A binder for this site on dual specificity protein phosphatase 18-like, from Nototheniidae, faces mixed chemistry: hydrophobic side chains on the target's helices lie close to acidic and basic groups and exposed loop backbone. Burying the former is favorable, but polar groups stripped of water need new partners. All structures and binding effects described here are computed by a structure prediction model, not measured at the bench.

Target sequence: MAVSQITPSLFLGGAEAALNAPLLSMKGVTLVVNATLSHAGPTLQGVEFVRIPVPDLPCARLGDHFDRVADRIHGNRAGSTLVHCVAGKSRSPALVMAYLMRYRAVTLRQAHRWVISR

Starting minibinder, 84 residues: GKKEERLKKIQEKAQKLKAKLKKKGKDPKKSNKSQEKAYAAVAILDIVLYFVLNKELSDEQIDEVEDIVEELFEELEEDEDEDE

Here is the predicted structure of the unmutated complex.
Amino acid sequence: MAVSQITPSLFLGGAEAALNAPLLSMKGVTLVVNATLSHAGPTLQGVEFVRIPVPDLPCARLGDHFDRVADRIHGNRAGSTLVHCVAGKSRSPALVMAYLMRYRAVTLRQAHRWVISR
Amino acid sequence: GKKEERLKKIQEKAQKLKAKLKKKGKDPKKSNKSQEKAYAAVAILDIVLYFVLNKELSDEQIDEVEDIVEELFEELEEDEDEDE
Repeated sequence: MAVSQITPSLFLGGAEAALNAPLLSMKGVTLVVNATLSHAGPTLQGVEFVRIPVPDLPCARLGDHFDRVADRIHGNRAGSTLVHCVAGKSRSPALVMAYLMRYRAVTLRQAHRWVISR
Repeated sequence: GKKEERLKKIQEKAQKLKAKLKKKGKDPKKSNKSQEKAYAAVAILDIVLYFVLNKELSDEQIDEVEDIVEELFEELEEDEDEDE
């Protein structure tokens, strides 16, 4: 699947999903959180793009962004949110897990199980 | 203190393990299952490092993150033995 649905309004994916304007429109996406160093993505009316410029390196401090991103996901009342990185396998899952732990009252192990079940 | 030493050790081990697992996730010689397992472990380690670096943890929380890191380390060692 091009995207994983985590909640009714929250999707997880890779860069291909973020470039797919018909998919974003069909899923009602109004917020895209881009966890890559790239600015590549469609310009769409009514869609806000937020870039988290964290390199794909072991020393990168992805966690510095967890609280802010979680708050942006929670605060998006306009529609659905897509959180993506390049492959959708590490950085975007971590950001989604941090959101779940902050706003959905789950532990780390519960958040991980939630995300991998999709 | 003893608590600070435990946290420093956890941080160092988690960072080293994250580096090894990022390489494993990108290694074309590994199976897709092995690569996906490594990527999932990296996501867990990012959460662990967030807590260790940015939050004050109780003794119970320190035990929990320590156990998580040890479990991932043991899984990596088992995978390396099987691959060889």

Each round mutates the parent sequence, the best design so far, which stays unchanged unless a replacement is stated.

## Round 1

What does L21F+Y50H do? Leu21 in binder helix 1 has no steady partner, while Tyr50 in helix 2 lies against target Gly63, Phe66 and Asp67, hydrogen-bonding to the last.

The pair is predicted to be damaging. His50 keeps the hydrogen bond but packs only against Phe66, and Phe21 finds no partner. The smaller ring at position 50 may cover too little surface.

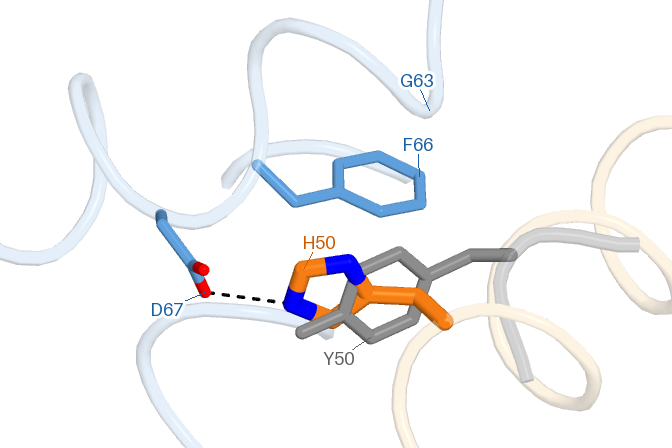
Y50H, with the old side chain in gray, the new one in orange, and target Gly63, Phe66 and Asp67 in blue. Dashes in these pictures mark polar contacts in a single prediction; only those that persist from model to model count as bonds in the text.

## Round 2

How does Y39Q+D46F+Y50H fare? Besides Tyr50, it changes helix 2 at Tyr39, which touches target Lys89 and Ser90, and Asp46, which touches target Leu62.

It is predicted to be severely damaging, and the binder cannot be placed reliably. Phe46 might crowd the interface, but no contacts are available to test that idea.

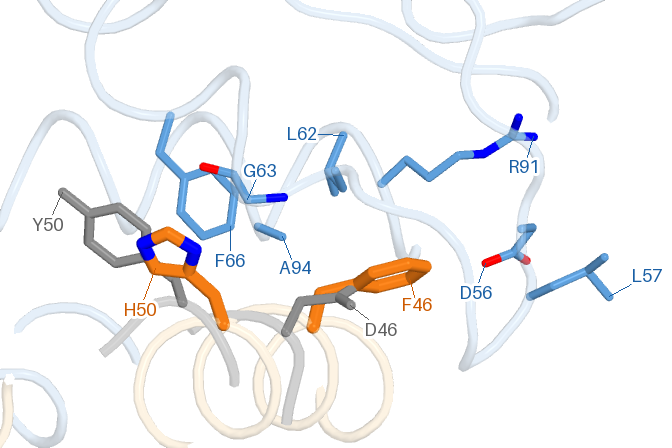
D46F and Y50H near target Leu57, Leu62, Phe66 and Ala94.

## Round 3

Can helix 2 take the smaller side chains of Y39V+I47V? Tyr39 meets target Lys89 and Ser90, and Ile47 sits among target Phe66, Met97, Ala98, Met101 and Leu108.

The change is predicted to be tolerated, with no clear gain, and is not kept. Val39 retains both partners, while Val47 trades target Ala98 and Met101 for Ala94. Valine, branched like isoleucine, apparently fills this hydrophobic pocket adequately.

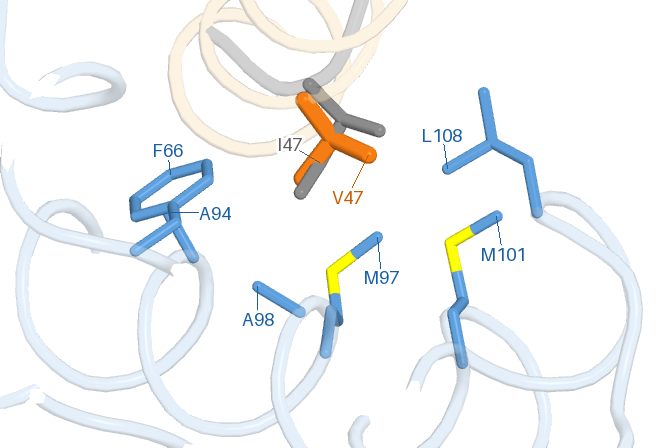
I47V among target Phe66, Ala94, Met97, Ala98, Met101 and Leu108.

## Round 4

What follows from K3L+A41D+I68L? Binder Lys3 (helix 1) and Ala41 (helix 2) lack steady contacts, whereas Ile68 (helix 3) rests on target Leu108.

The prediction is strongly damaging, with no dependable binding geometry. A charge at position 41 could disturb the binder's own packing, though the cause is unresolved.

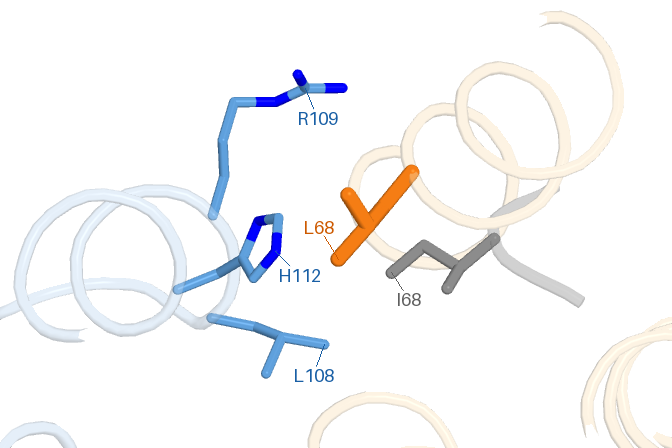
I68L beside target Leu108, Arg109 and His112.

## Round 5

Binder Leu53 and Asn54 in helix 2 graze target Arg61, and Glu71 in helix 3 forms a salt bridge with target Arg109. What does L53I+N54T+E71K bring?

This set is predicted to be very damaging, leaving the binder's placement uncertain. Repulsion between Lys71 and target Arg109 is plausible, although the other mutations may contribute.

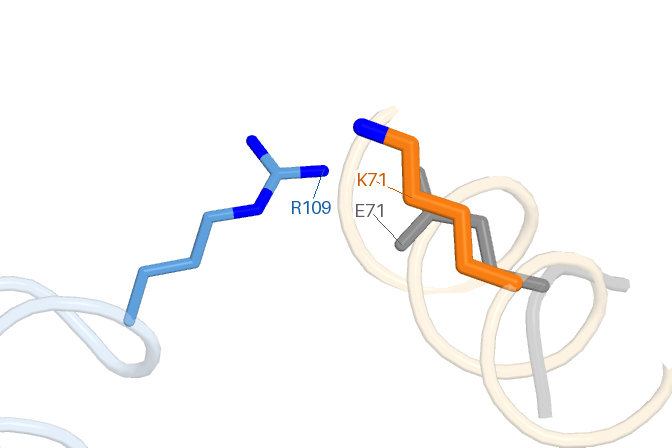
E71K next to target Arg109.

## Round 6

What happens with Y39E+A43Y+I68E? Tyr39 contacts target Lys89 and Ser90, Ala43 in helix 2 fits against target Ser90 and Ala94, and Ile68 meets target Leu108.

Together they are predicted to be damaging. Glu39 has no steady contact and Tyr43 loses Ala94, while Glu68 still reaches Leu108. Tyrosine may be too large for alanine's space, and glutamate may suit a leucine neighbor poorly.

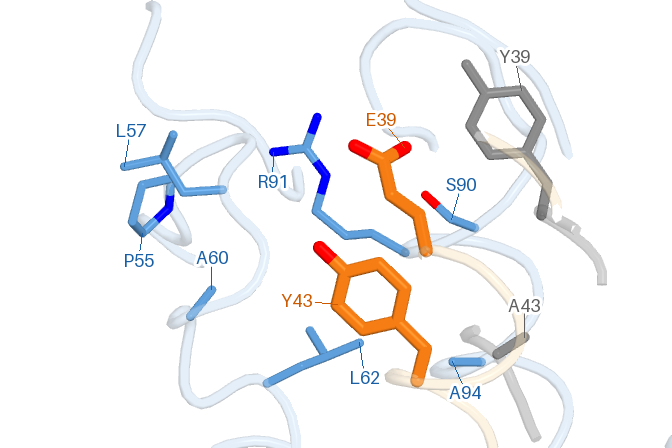
A43Y and Y39E near target Leu62, Ser90, Arg91 and Ala94.

## Round 7

Binder Lys26 in helix 1 pairs with target Asp56, while Asp46 and Phe51 in helix 2 touch target Leu62 and Met101, respectively. How is K26F+D46E+F51Y received?

It is predicted to be tolerated, about level with the parent sequence, which stays. Phe26 lies against Asp56, Glu46 adds target Ala94, and Tyr51 keeps Met101. Extra packing may offset the lost salt bridge.

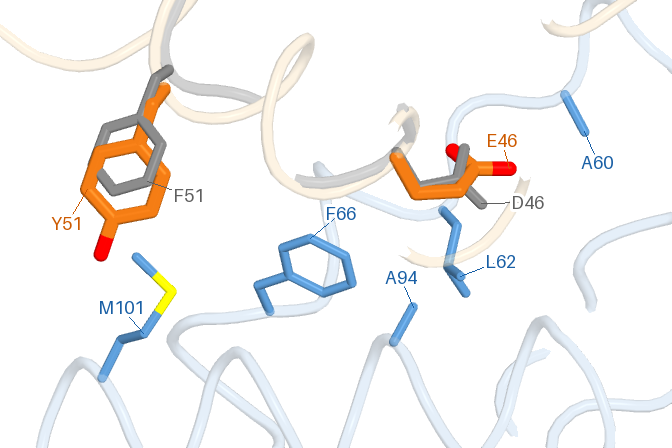
D46E and F51Y with target Leu62, Phe66, Ala94 and Met101.

## Round 8

What does E36V+I47L do to helix 2, where Glu36 forms a salt bridge with target Lys89 and Ile47 occupies the hydrophobic pocket?

A damaging effect is predicted. Val36 only brushes Lys89, Leu47 loses target Met101, and the binder shifts, breaking its Lys18 hydrogen bonds. Either the missing charge or leucine's different branching could be responsible.

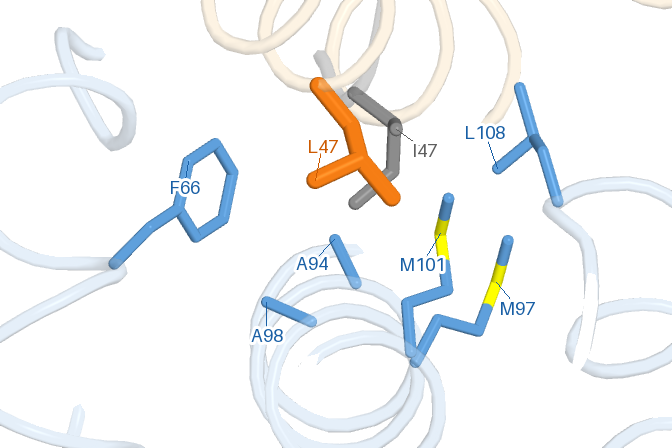
I47L among target Phe66, Met97, Ala98, Met101 and Leu108.

## Round 9

How does I47M+Y50F+F51Y compare? It replaces pocket residue Ile47, Tyr50 with its hydrogen bond to target Asp67, and Phe51 beside target Met101.

The trio is predicted to be damaging. Met47 and Tyr51 keep the old partners, but Phe50 loses Asp67. Since F51Y was part of a tolerated set, the missing hydroxyl or methionine's flexibility seems a likelier cause.

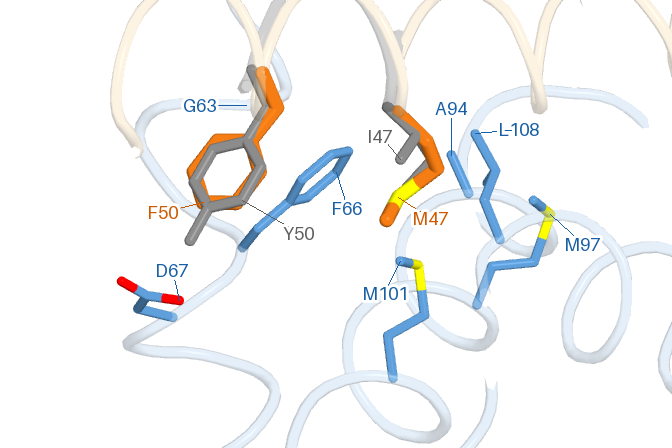
I47M and Y50F with target Phe66, Asp67, Met97 and Met101.

## Round 10

Binder Lys18 in helix 1 hydrogen-bonds to the backbone of target Pro58 and Ala60. Ala43 meets target Ser90 and Ala94, and Phe51 meets target Met101. What comes of K18I+A43I+F51I?

These mutations are predicted to be damaging. Ile18 touches Pro58 without the hydrogen bonds, Ile43 adds target Lys89 and Pro93, and Ile51 keeps Met101. The added packing apparently cannot repay the lost polar contacts, including binder Lys26's salt bridge.

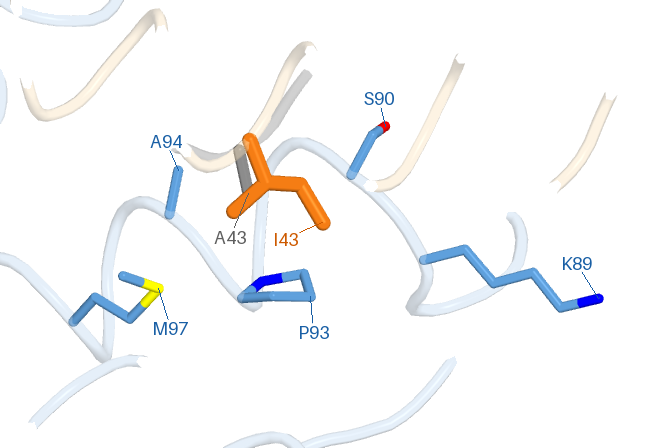
A43I against target Lys89, Ser90, Pro93 and Ala94.

## Round 11

What about K22E+Y39H+I68L? Lys22 in helix 1 bridges to target Asp56 and lies along Leu57 and Pro58. Tyr39 contacts target Lys89 and Ser90, and Ile68 contacts target Leu108.

The combination is predicted to be damaging. Glu22 retains only Pro58, His39 moves to Asp56, and Leu68 stays on Leu108. Swapping a salt bridge for two like charges probably contributes.

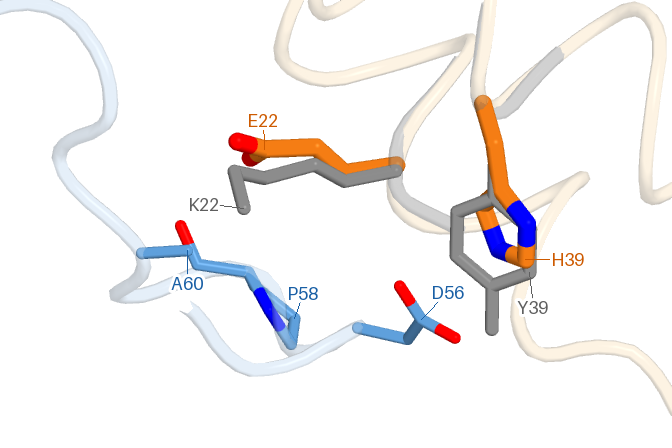
K22E and Y39H near target Asp56, Pro58 and Ala60, with the old binder overlaid on the new pose.

## Round 12

Binder Glu36 pairs with target Lys89, and Tyr39 covers that lysine and target Ser90. What is the effect of E36L+Y39V?

It is predicted to be damaging. Both new side chains touch Lys89, but the salt bridge is gone. Because Y39V was tolerated alongside I47V, suspicion falls on the lost charge.

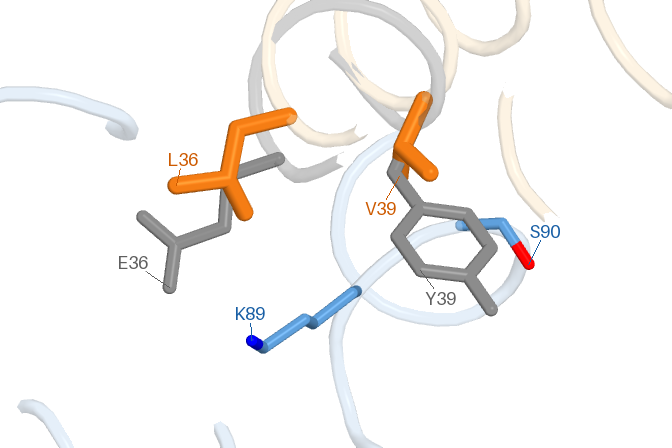
Y39V and E36L beside target Lys89 and Ser90.

## Round 13

How does K18W+I47R play out, given that Lys18 bonds to the target's loop backbone and Ile47 sits in its pocket?

The pair is predicted to be severely damaging, and no trustworthy complex emerges. Burying arginine's charge among hydrophobic residues is probably costly, and tryptophan may add to the harm.

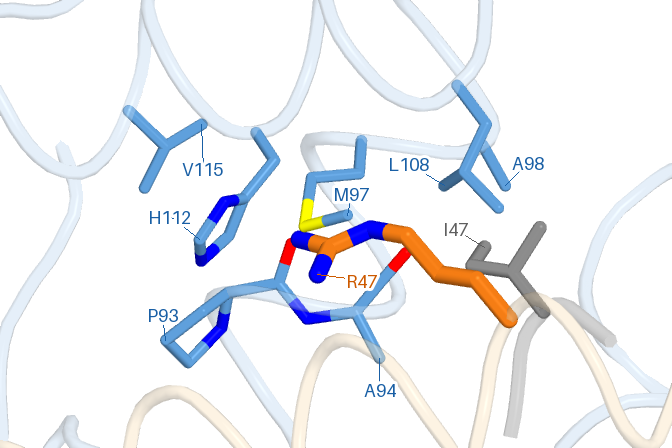
I47R overlaid on the earlier design's pose, near target Ala94, Met97, Leu108 and His112.

## Round 14

What does K22Y+Y39F+Y50V offer? Binder Lys22 pairs with target Asp56, Tyr39 touches target Lys89 and Ser90, and Tyr50 bonds to target Asp67.

The result is predicted to be damaging. Tyr22 hydrogen-bonds to target Asp56 and Leu57, and Phe39 keeps both neighbors. However, target Asp67 loses its links to binder position 50 and loop residue Lys55, which may outweigh the new bonds.

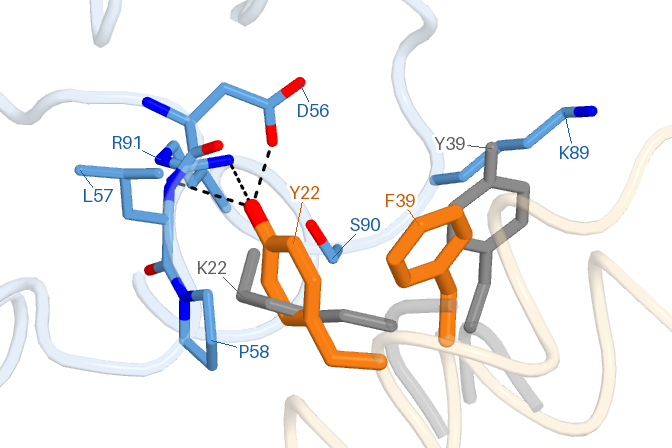
K22Y and Y39F with target Asp56, Leu57, Pro58, Lys89 and Ser90.

## Round 15

Binder Ala19 in helix 1 rests on target Pro58, and Tyr50 spans target Gly63, Phe66 and Asp67. Where does A19V+Y50M lead?

It is predicted to be damaging. The binder docks differently, with Met50 on target Leu62 and Val19 lacking a steady partner. One or both original residues may help set the orientation.

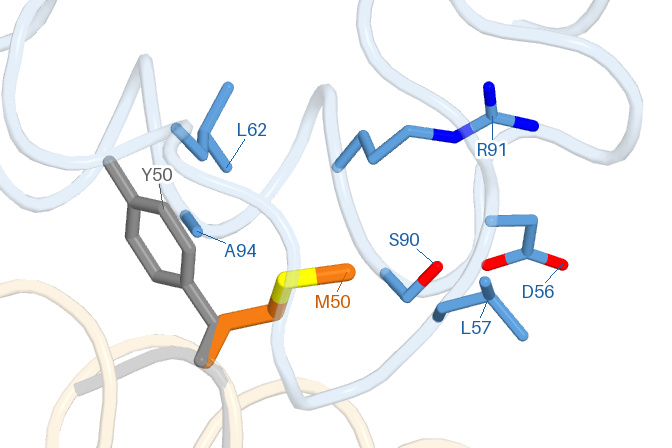
Y50M near target Leu57, Leu62 and Ala94, with the old binder overlaid on the new pose.

## Round 16

What results from Q15Y+I44Y+I47V? Gln15 in helix 1 grazes target Pro58, Ile44 in helix 2 touches target His112, and Ile47 fills the pocket.

This set is predicted to be strongly advantageous and becomes the parent sequence. Tyr15 lightly brushes target Pro58, Cys59 and Arg61, Tyr44 spans target Leu108 and His112, and Val47 sits as in round 3. Broader coverage at position 44 may complement the smaller valine, but no mutation can be credited alone.

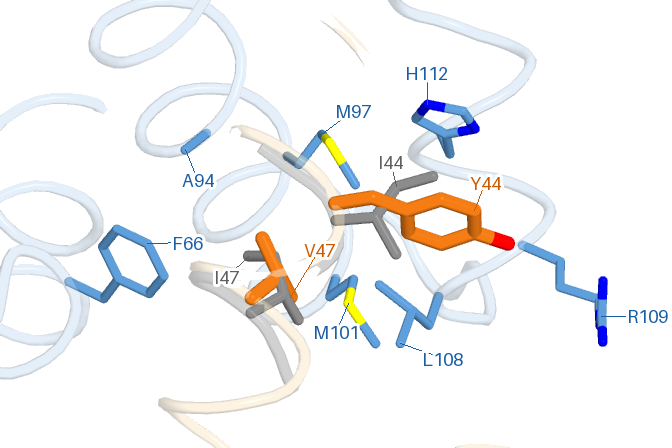
I47V and I44Y with target Phe66, Ala94, Met97, Leu108 and His112.

## Round 17

How does the new parent sequence respond to K18W+D67W+I68E? Lys18 holds the target's loop backbone. In helix 3, the binder's own Asp67 skims target Arg109, and Ile68 contacts target Leu108 and Arg109.

The change is predicted to be highly damaging. Trp18 lies on target Leu57 and Pro58 without hydrogen bonds, Trp67 has no steady partner, and Glu68 bridges to Arg109 but leaves Leu108. A loosened hold on the loop may outweigh the new salt bridge.

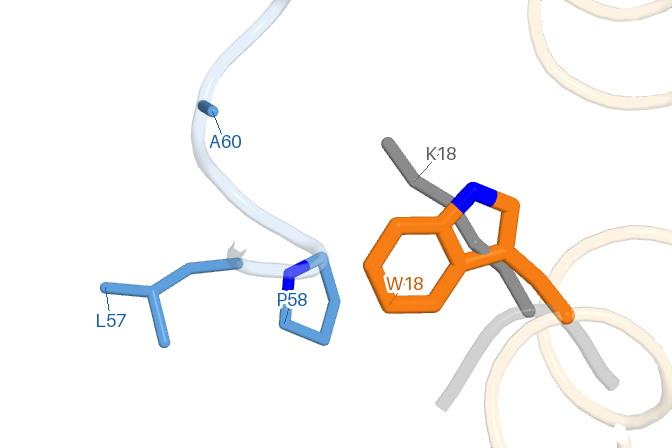
K18W beside target Leu57, Pro58 and Ala60.

## Round 18

What does K18Q+E71D do, when Lys18 bonds to target Pro58 and Ala60 and Glu71 pairs with target Arg109?

It is predicted to be damaging. Asp71 preserves its salt bridge, but Gln18 disengages and binder Lys22 loses target Asp56. Lysine's reach and charge seem to matter at position 18.

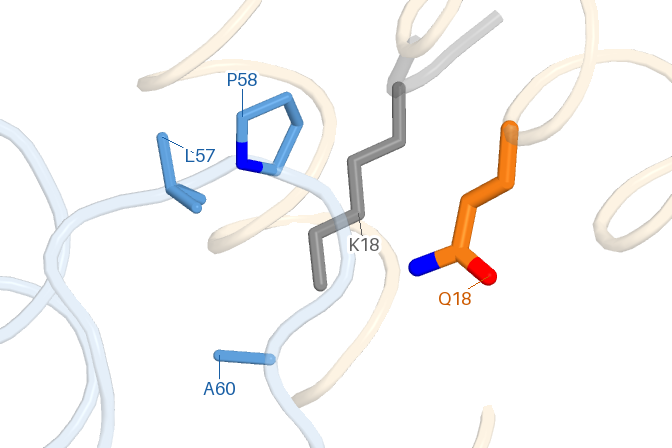
K18Q near target Leu57, Pro58 and Ala60.

## Round 19

Binder Tyr39 touches target Lys89 and Ser90, and Tyr44 covers target Leu108 and His112. How does Y39Q+Y44L fare?

The pair is predicted to be advantageous and is carried forward. Gln39 keeps only Lys89, while Leu44 retains both partners. Neither position appears to need a ring, although the contacts do not explain the gain.

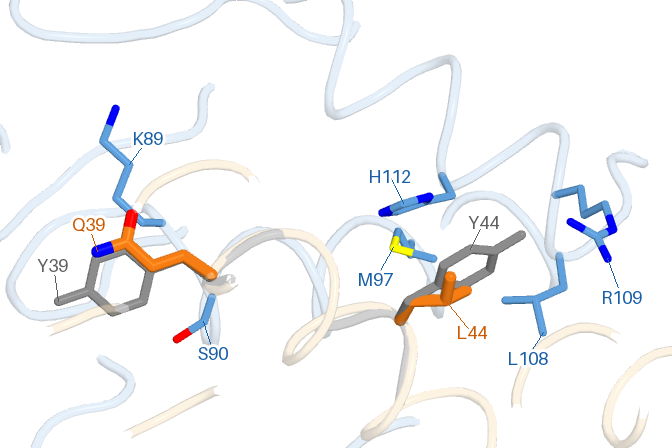
Y44L and Y39Q with target Lys89, Ser90, Leu108 and His112.

## What the predictions favor

The best design carries Q15Y+Y39Q+I44L+I47V and is predicted to be far better than the start, with a confidently modelled interface.

Final sequence: GKKEERLKKIQEKAYKLKAKLKKKGKDPKKSNKSQEKAQAAVALLDVVLYFVLNKELSDEQIDEVEDIVEELFEELEEDEDEDE

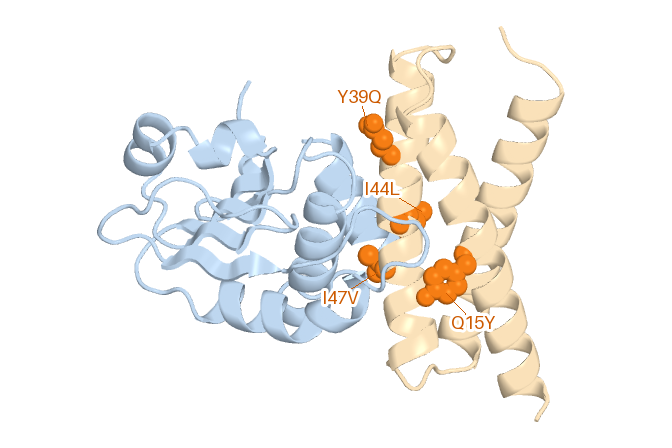
The final complex, with the target in pale blue, the binder in pale orange, and side chains that differ from the start as orange spheres.

The predictions favor a compact hydrophobic center on binder helix 2: valine or isoleucine at 47 against target Phe66, Met97 and Leu108, a small alanine at 43, and leucine or tyrosine at 44 spanning target Leu108 and His112. Binder Tyr50 supplies both a ring for target Phe66 and a hydroxyl for target Asp67. Position 39 is more permissive.

Around that center, they favor binder Lys18 on the target's loop backbone and complementary charges, with binder Lys22, Lys55 and Glu71 facing target Asp56, Asp67 and Arg109, respectively. Because mutations came in groups, these preferences are inferences. The predictions argue against charge at 47, bulk at 43, reversed charges at 22 or 71, hydrophobic replacements for Glu36, and giving up Lys18 or Tyr50.